Designing an antibody Fv against a RelE/ParE family toxin

The target is a type II toxin-antitoxin system RelE/ParE family toxin from Embleya hyalina: MSYAVAYAPAAEVELRRLGPDPLRAFERGMGVLARDPYGHGSGPARAGYEDCRDATVADVVIRYEVSKSVLRVTVVRATPSPF

The starting antibody Fv: VH: QVQLQESGPGLVKPSQTLSLTCTVSGGSLTSRRYAWSWIRQPPGKGLEWIGVINHKGRTYYSPSLKSRVSISWDTSKNQFSLKLSSVTPADTAVYYCARLRIEGWSVDFDYWGQGTMVTVSS VL: QSALTQPPSVSGTPGQSVTISCAGANNNVDFGDFVSWYQQLPGTAPKLMIYKNSERPSGIPDRFSGSKSGNTASLTISGLQAEDEADYYCASYDGGRRMVFGTGTKLTVL

The two are predicted to dock like this:
Amino acid sequence: MSYAVAYAPAAEVELRRLGPDPLRAFERGMGVLARDPYGHGSGPARAGYEDCRDATVADVVIRYEVSKSVLRVTVVRATPSPF
Amino acid sequence: QVQLQESGPGLVKPSQTLSLTCTVSGGSLTSRRYAWSWIRQPPGKGLEWIGVINHKGRTYYSPSLKSRVSISWDTSKNQFSLKLSSVTPADTAVYYCARLRIEGWSVDFDYWGQGTMVTVSS
Amino acid sequence: QSALTQPPSVSGTPGQSVTISCAGANNNVDFGDFVSWYQQLPGTAPKLMIYKNSERPSGIPDRFSGSKSGNTASLTISGLQAEDEADYYCASYDGGRRMVFGTGTKLTVL
């Protein structure tokens, strides 16, 4: 079962700055994340807040929210990897 | 375990190019989530970040040194290098190489070389 | 560039707790709000003591702890021992593809 992926405006702005190849790699990685949004390579953004998570997807660092009841992942922030 | 070792001349004359190499063992330069950095410390002073080369070979430099610094690598030898041009005595420092670990929003230096002293003097 | 501000020195006696502050740390919710701490014993390379504000690498005693509130991070050393005498540096990512070190703190154990 795969979660639907949505993007907040701030995340969309940053993702539009990617070129075609980085964007395709990011989209493939989000497909993997959407199948298991609590999987390896992600973690809670703060202790005790299991559904607000950080991960790195194809050299883009994201913060996302998991809405289990509607099977949705919302990417609320995105930045290029620090380096 | 990962180990880093700096090498290069200990004495450089003013206006010349300082050139150092870091040899990495126990890990690959192209491993994801790691980048490779140079840091320096003038005698009796604090740590100063110089720059970094990431797992894809892209470089980022401290703005104060950007016009004079170049970091490169040779992945077949598992080595990365620092060149600092037009040196002055103010560039006298211990130079460290270090592994930069990137985990989500977190960035830290988890392994360091022992450091090599470089003196810039006539 | 901008350094993170640390007190130049702190001191304590064996068994005490001491705290070293690191001011000006980024509090950007998008990135760059994590601080790491390094111990530099005399004549040696720095060693990672704390990362992600409060996490200890394997092998670091739990008497070393870290916290961050707003733009100020703190390293606390409880049960102070003679071998803790060293220079301590904080560091953080500034959000602009730069790492920034603190100004450094000399810890003296009296």
């Amino acid at each position: 079962m795969s979660y639907a992926v949505a993007y907040a405006p701030a995340a969309e702005v940053e993702l539009r700055r990617l070129g075609p190849d980085p964007l395709r790699a990011f989209e493939r990685g989000m497909g993997v994340l959407a199948r298991d949004p609590y999987g390896h390579g992600s973690g809670p953004a703060r202790a005790g807040y299991e559904d607000c998570r950080d991960a790195t997807v194809a050299d883009v660092v994201i913060r996302y929210e998991v809405s289990k009841s509607v099977l949705r992942v919302t990417v609320v922030r995105a930045t290029p990897s620090p380096f | 375990q990962v180990q880093l070792q700096e090498s290069g001349p200990g004495l450089v004359k003013p206006s010349q190019t300082l050139s150092l190499t870091c040899t990495v063992s126990g890990g690959s330069l192209t491993s994801r989530r790691y980048a490779w950095s140079w840091i320096r410390q003038p005698p009796g002073k604090g740590l100063e970040w110089i720059g970094v080369i990431n797992h894809k070979g892209r470089t980022y430099y401290s703005p104060s040194l950007k016009s004079r610094v170049s970091i490169s690598w040779d992945t077949s030898k598992n080595q990365f290098s620092l060149k600092l041009s037009s040196v002055t005595p103010a560039d006298t420092a211990v130079y460290y190489c270090a592994r930069l670990r990137i985990e989500g929003w977190s960035v830290d230096f988890d392994y360091w070389g022992q450091g090599t002293m470089v003196t810039v003097s006539s | 560039q901008s350094a993170l501000t640390q007190p130049p020195s702190v001191s304590g006696t064996p068994g005490q707790s001491v705290t070293i502050s690191c001011a000006g740390a980024n509090n950007n919710v998008d990135f760059g709000d994590f601080v790491s701490w390094y111990q530099q014993l005399p004549g040696t390379a720095p060693k990672l003591m704390i990362y992600k504000n409060s996490e200890r690498p394997s092998g670091i005693p739990d008497r070393f702890s870290g916290s961050k509130s707003g733009n100020t991070a703190s390293l606390t050393i409880s049960g102070l021992q003679a071998e803790d005498e060293a220079d301590y540096y904080c560091a953080s990512y500034d959000g602009g593809r730069r790492m920034v070190f603190g100004t450094g703190t000399k810890l003296t154990v009296l």

Antibody residues are marked heavy or light and numbered sequentially along each chain; residues without a chain name belong to the target. The site combines a strand surface, bearing Asp54, Val61, Ile62, Arg63, Arg77 and Thr79, with loop residues Asp59, Pro82 and the terminal Phe83. At the start, heavy Trp105 in CDR-H3 lies across the strands, while side chains from both chains surround Phe83. Heavy Lys56 pairs with Asp59, and light Asp30 with Arg77. Every structure and binding outcome here is a computer prediction, with nothing measured.

1. What happens with heavy Trp105Phe and light Asp33Glu/Met99Leu together? The variant comes out ahead in the prediction and becomes the running best. Heavy Phe105 keeps the packing on Asp54, Val61, Ile62 and Arg63, and trades Thr79 for Arg77. In CDR-L1, light Asp33 had no stable contact, whereas the longer glutamate forms a salt bridge with Arg77. Light Leu99 in CDR-L3 rests on Phe83 as methionine did. Nearby, heavy Arg32 and His55 pick up Asp59. With everything changed at once, no single change can take the credit.

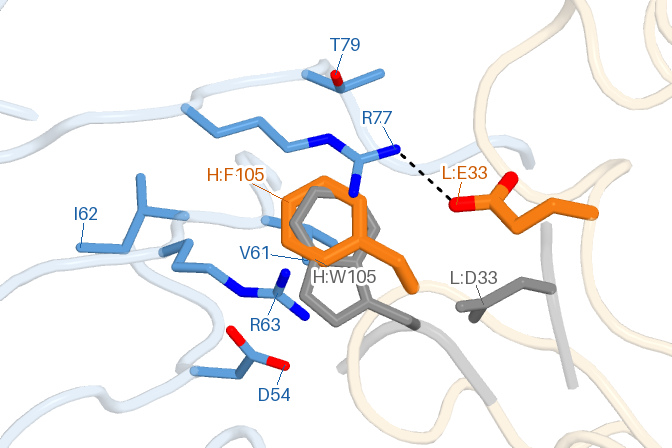
Heavy Trp105Phe and light Asp33Glu beside target Asp54, Val61, Arg63 and Arg77, with old side chains gray, new ones orange and target residues blue. Here and below, any dashes link polar atoms that lie close in one sampled model; the text counts only contacts that most of the models share.

2. How does light Leu99Glu fare? The prediction is about level, and the running best stays. Leucine packed on Phe83, but glutamate only grazes it, while heavy Val107 moves into contact. A carboxylate is a poor partner for a phenyl ring, so the tie suggests that this packing is dispensable or replaceable.

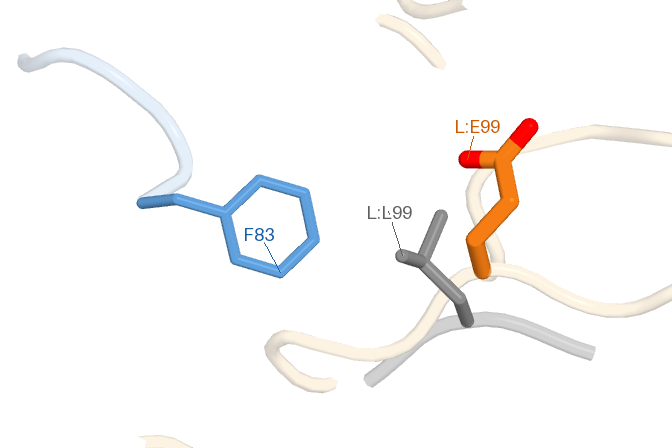
Light Leu99Glu beside target Phe83.

3. What about heavy Arg32Glu with light Asp30Thr/Leu99Phe? The calculation has no real preference, so none is kept. The charge reversal in CDR-H1 removes a salt bridge to Asp59. Light Thr30 still packs on Thr79 but loses the aspartate's bonds to it and to Arg77, and light Phe99 hardly reaches Phe83. Heavy Asn54 gains a hydrogen bond to the Phe83 backbone. Either the lost contacts matter little or the effects offset one another.

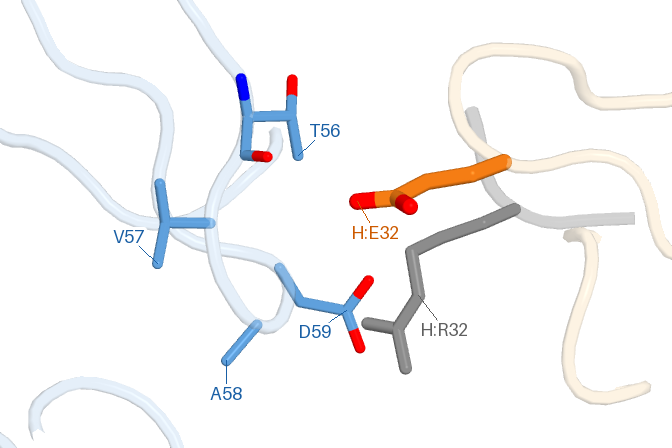
Heavy Arg32Glu beside target Thr56, Val57, Ala58 and Asp59.

4. What does the reversal light Leu99Met do? It ties in the prediction, and leucine stays. Both hydrophobic side chains pack on Phe83. This suggests that the first variant owed its gain to heavy Phe105, light Glu33 or both.

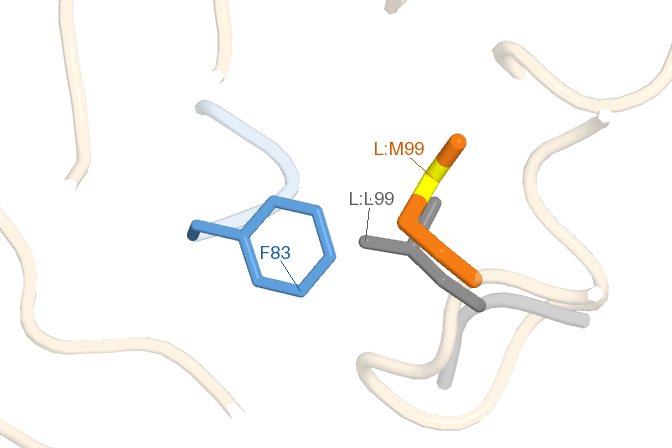
Light Leu99Met beside target Phe83.

5. Where do heavy Leu100Ile/Phe105Tyr and light Arg97Tyr lead? This variant is disfavored by the calculation and is dropped. Heavy Ile100 in CDR-H3, branched nearer the backbone, largely loses leucine's packing on Phe83. Heavy Tyr105 stays on the strands and hydrogen bonds to the Val61 backbone, but leaves Ile62. Light Tyr97 in CDR-L3 packs on Phe83, giving up arginine's hydrogen bonds to the backbone of Ser81 and Pro82. Any of these losses could outweigh the new contacts.

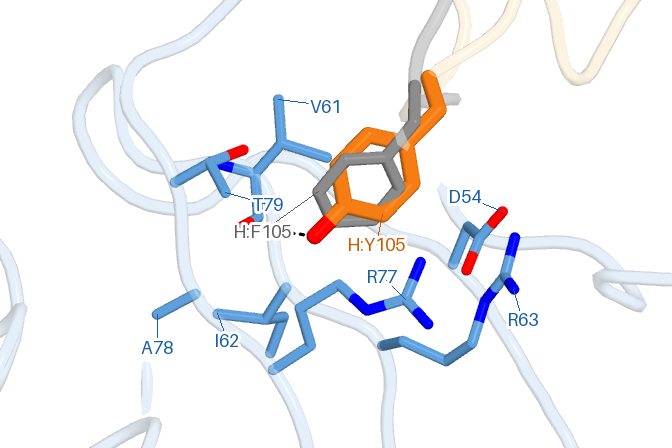
Heavy Phe105Tyr among target Asp54, Val61, Ile62, Arg63, Arg77 and Thr79.

6. What does heavy Phe105His do alone? It comes out far behind in the prediction, so phenylalanine stays. Histidine keeps Val61 and hydrogen bonds to Thr79, but the packing on Asp54, Ile62, Arg63 and Arg77 disappears and the antibody shifts on the target. A smaller, more polar ring apparently cannot cover this surface, which includes the nonpolar stems of the arginines.

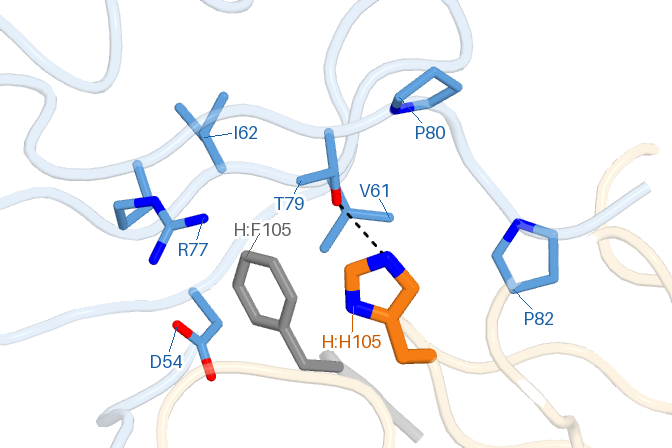
Heavy Phe105His near target Asp54, Val61, Ile62, Arg77 and Thr79.

7. And heavy Val52Tyr/Gly104Val/Phe105Arg? The calculation strongly disfavors the set, and it is discarded. Heavy Val52 in CDR-H2 had packed on Phe83, heavy Gly104 had skimmed Asp54 and Val61, and heavy Phe105 had covered the strands. The model now finds no reliable placement, so the new contacts cannot be read. Putting a positive charge near Arg63 and Arg77 is a plausible cause, though crowding from the other changes could contribute.

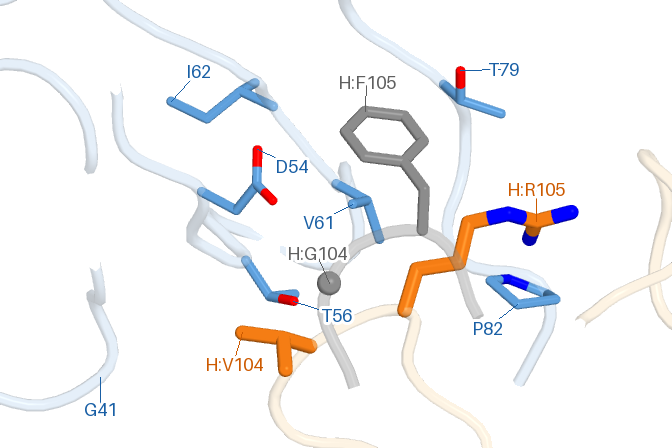
Heavy Phe105Arg and Gly104Val near target Asp54, Thr56, Val61 and Ile62.

8. What follows from heavy Gly104His? It is favored by the calculation and joins the running best. Glycine, with no side chain, only brushed Asp54 and Val61. Histidine packs on Asp54, Ala55 and Thr56, and hydrogen bonds to the Thr56 side chain and the backbone of Gly41 and Thr56. A ring that can both donate and accept hydrogen bonds seems to suit this previously unused polar patch. Elsewhere, light Glu33 gains a salt bridge to Arg63, while light Asp30 loses its bridge to Arg77.

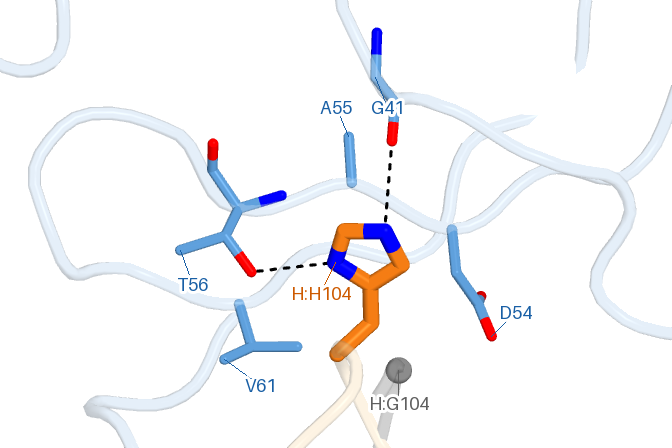
Heavy Gly104His among target Gly41, Asp54, Ala55, Thr56 and Val61.

9. How does heavy Phe105Leu compare? The prediction puts it far behind, and it is not kept. Leucine touches Val61, Thr79 and Pro82 but gives up Asp54, Ile62 and Arg63, and the binding pose moves. Together with the histidine result, this suggests that neither hydrophobicity nor a ring alone is enough: the surface seems to need a broad, flat, largely nonpolar face.

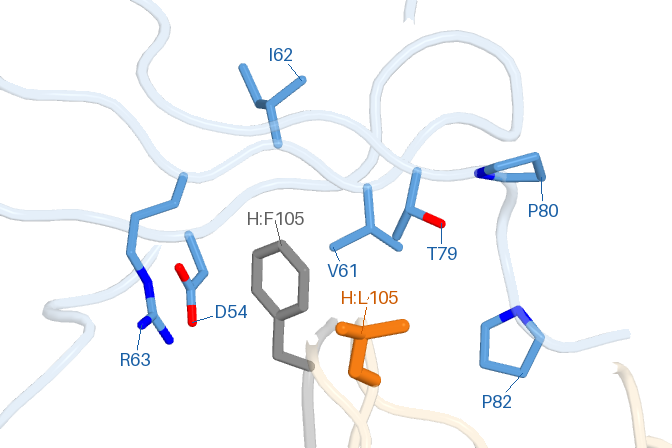
Heavy Phe105Leu near target Asp54, Val61, Ile62, Arg63, Thr79 and Pro82.

10. What comes of heavy Val107Phe, further along CDR-H3? This variant comes out ahead in the prediction and is carried forward. Valine had only slight contact with Pro82, whereas phenylalanine packs on both Pro82 and Phe83, displacing heavy Ile102 from them. Aromatic rings sit well against proline and against each other, so better coverage of the target's tail is a likely explanation. Light Asp30 also regains its salt bridge to Arg77.

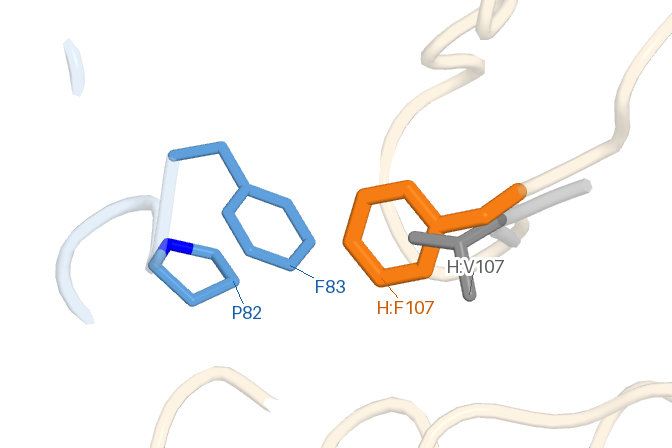
Heavy Val107Phe beside target Pro82 and Phe83.

11. Does light Glu55Pro in CDR-L2 matter? The calculation sees little difference, and glutamate stays. It only skimmed Ala47, and proline makes no lasting contact, as fits a position at the fringe of the site.

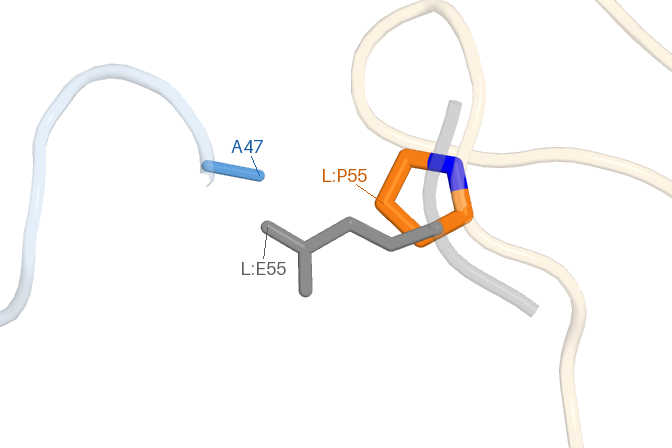
Light Glu55Pro near target Ala47.

12. What of heavy Asn54Arg/Lys56Gln with light Tyr93Val? The prediction is essentially unchanged, and the set is left aside. In CDR-H2, heavy Arg54 keeps asparagine's packing on Phe83 and adds a hydrogen bond to its backbone, while the neutral heavy Gln56 loses the salt bridge to Asp59. In CDR-L3, light Val93 gives up most of tyrosine's contact with Pro82 and Phe83. The gain may balance the losses, but the contacts alone do not explain the tie.

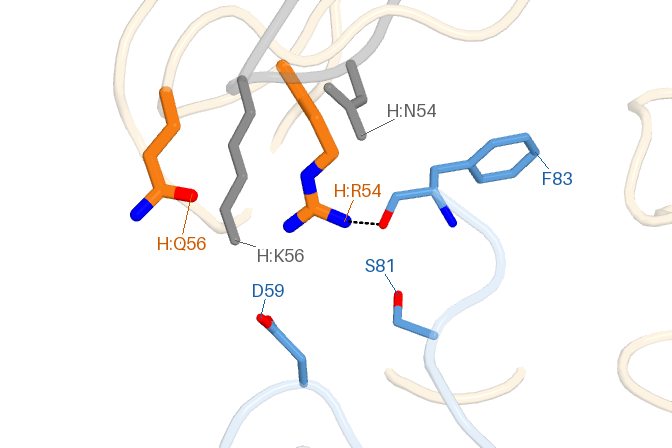
Heavy Asn54Arg and Lys56Gln near target Asp59, Ser81 and Phe83.

13. What does light Phe34Tyr in CDR-L1 bring? It draws level in the prediction, so the running best stands. Phenylalanine lay at the edge of Ala45, Asp54 and Arg63, and the added hydroxyl hydrogen bonds to Arg63 and the Ala45 backbone. Such bonds may merely replace bonds to water, leaving little net gain.

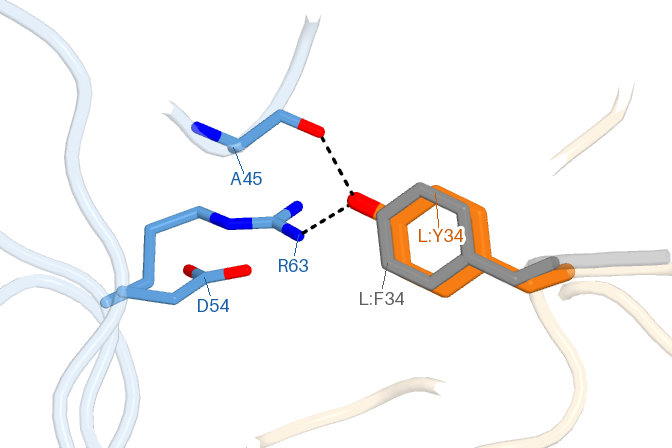
Light Phe34Tyr beside target Ala45, Asp54 and Arg63.

14. And removing a hydroxyl, with heavy Tyr60Phe in CDR-H2? The calculation favors neither form, and tyrosine is retained. Both rings pack on Phe83, so the hydroxyl appears to contribute little.

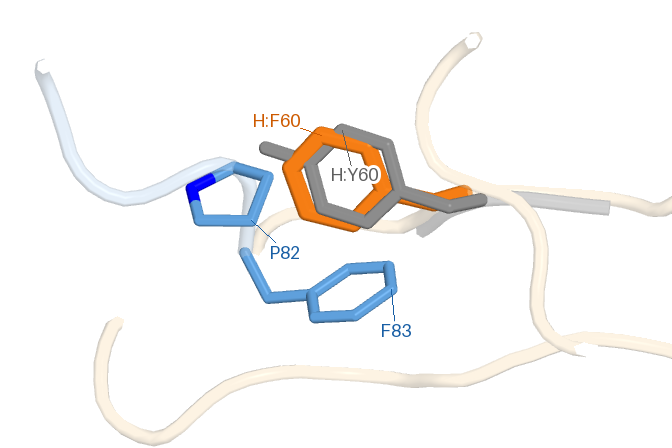
Heavy Tyr60Phe near target Pro82 and Phe83.

15. How does heavy Tyr60Met/Leu100Phe/His104Met turn out? It falls far behind in the prediction and is set aside. Heavy Tyr60 and Leu100 both packed on Phe83, and heavy His104 bonded to Gly41 and Thr56. No dependable complex emerges with the replacements. Methionine cannot reproduce histidine's hydrogen bonds, and the pocket around Phe83 is reshaped from two sides, but these possible causes cannot be separated.

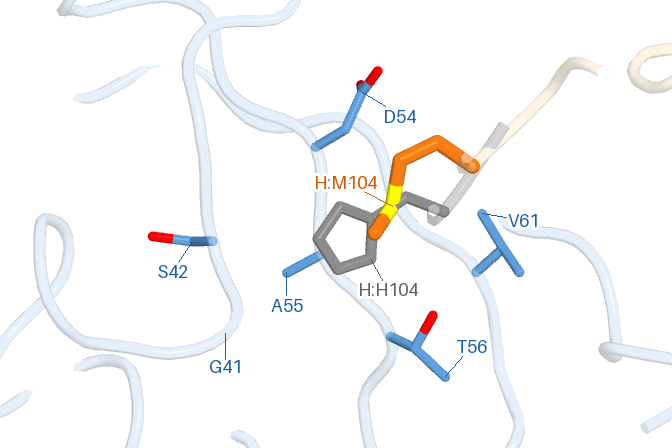
Heavy His104Met near target Gly41, Asp54, Ala55 and Thr56.

16. What is the effect of light Asp30Gly? The prediction hardly moves, and aspartate stays. Glycine loses the salt bridge to Arg77 and the hydrogen bond and packing on Thr79, and light Glu33 also lets go of Arg77. As with the earlier threonine, charge pairing with Arg77 looks dispensable, perhaps because water competes for it.

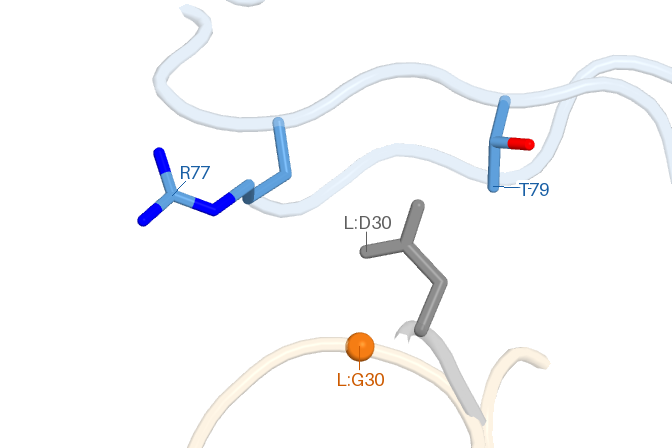
Light Asp30Gly near target Arg77 and Thr79.

The best design overall is variant 10, carrying heavy Gly104His/Trp105Phe/Val107Phe and light Asp33Glu/Met99Leu. It comes out far ahead of the start in the prediction, with a confidently modelled interface.

Its sequence: VH: QVQLQESGPGLVKPSQTLSLTCTVSGGSLTSRRYAWSWIRQPPGKGLEWIGVINHKGRTYYSPSLKSRVSISWDTSKNQFSLKLSSVTPADTAVYYCARLRIEHFSFDFDYWGQGTMVTVSS VL: QSALTQPPSVSGTPGQSVTISCAGANNNVDFGEFVSWYQQLPGTAPKLMIYKNSERPSGIPDRFSGSKSGNTASLTISGLQAEDEADYYCASYDGGRRLVFGTGTKLTVL

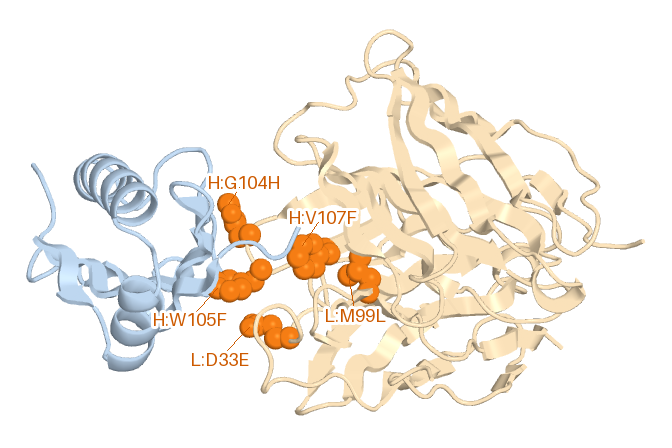
The whole final complex, with the target pale blue, the binder pale orange and side chains that differ from the start as orange spheres.

So what does this target want from a binder? The predictions favor an interface carried by CDR-H3. Heavy 105 needs a broad aromatic face over Asp54, Val61, Ile62 and Arg63, with phenylalanine the best supported choice. At heavy 104 they favor histidine, which packs and hydrogen bonds around Gly41 and Thr56, and at heavy 107 a phenylalanine against Pro82 and Phe83.

Heavy Val52, Tyr60 and Leu100 complete the nonpolar pocket for Phe83, and phenylalanine serves equally at heavy 60. Light Glu33 complements Arg63 and Arg77, though its own contribution was never isolated. Light 30, 34, 55 and 99 tolerate the changes tried, and extra or missing polar bonds at the rim often make little predicted difference.

The predictions argue most clearly against histidine or leucine at heavy 105. Arginine or tyrosine there, methionine at heavy 104, and replacements for heavy Val52 or Leu100 also call for caution, although each was disfavored only alongside other changes.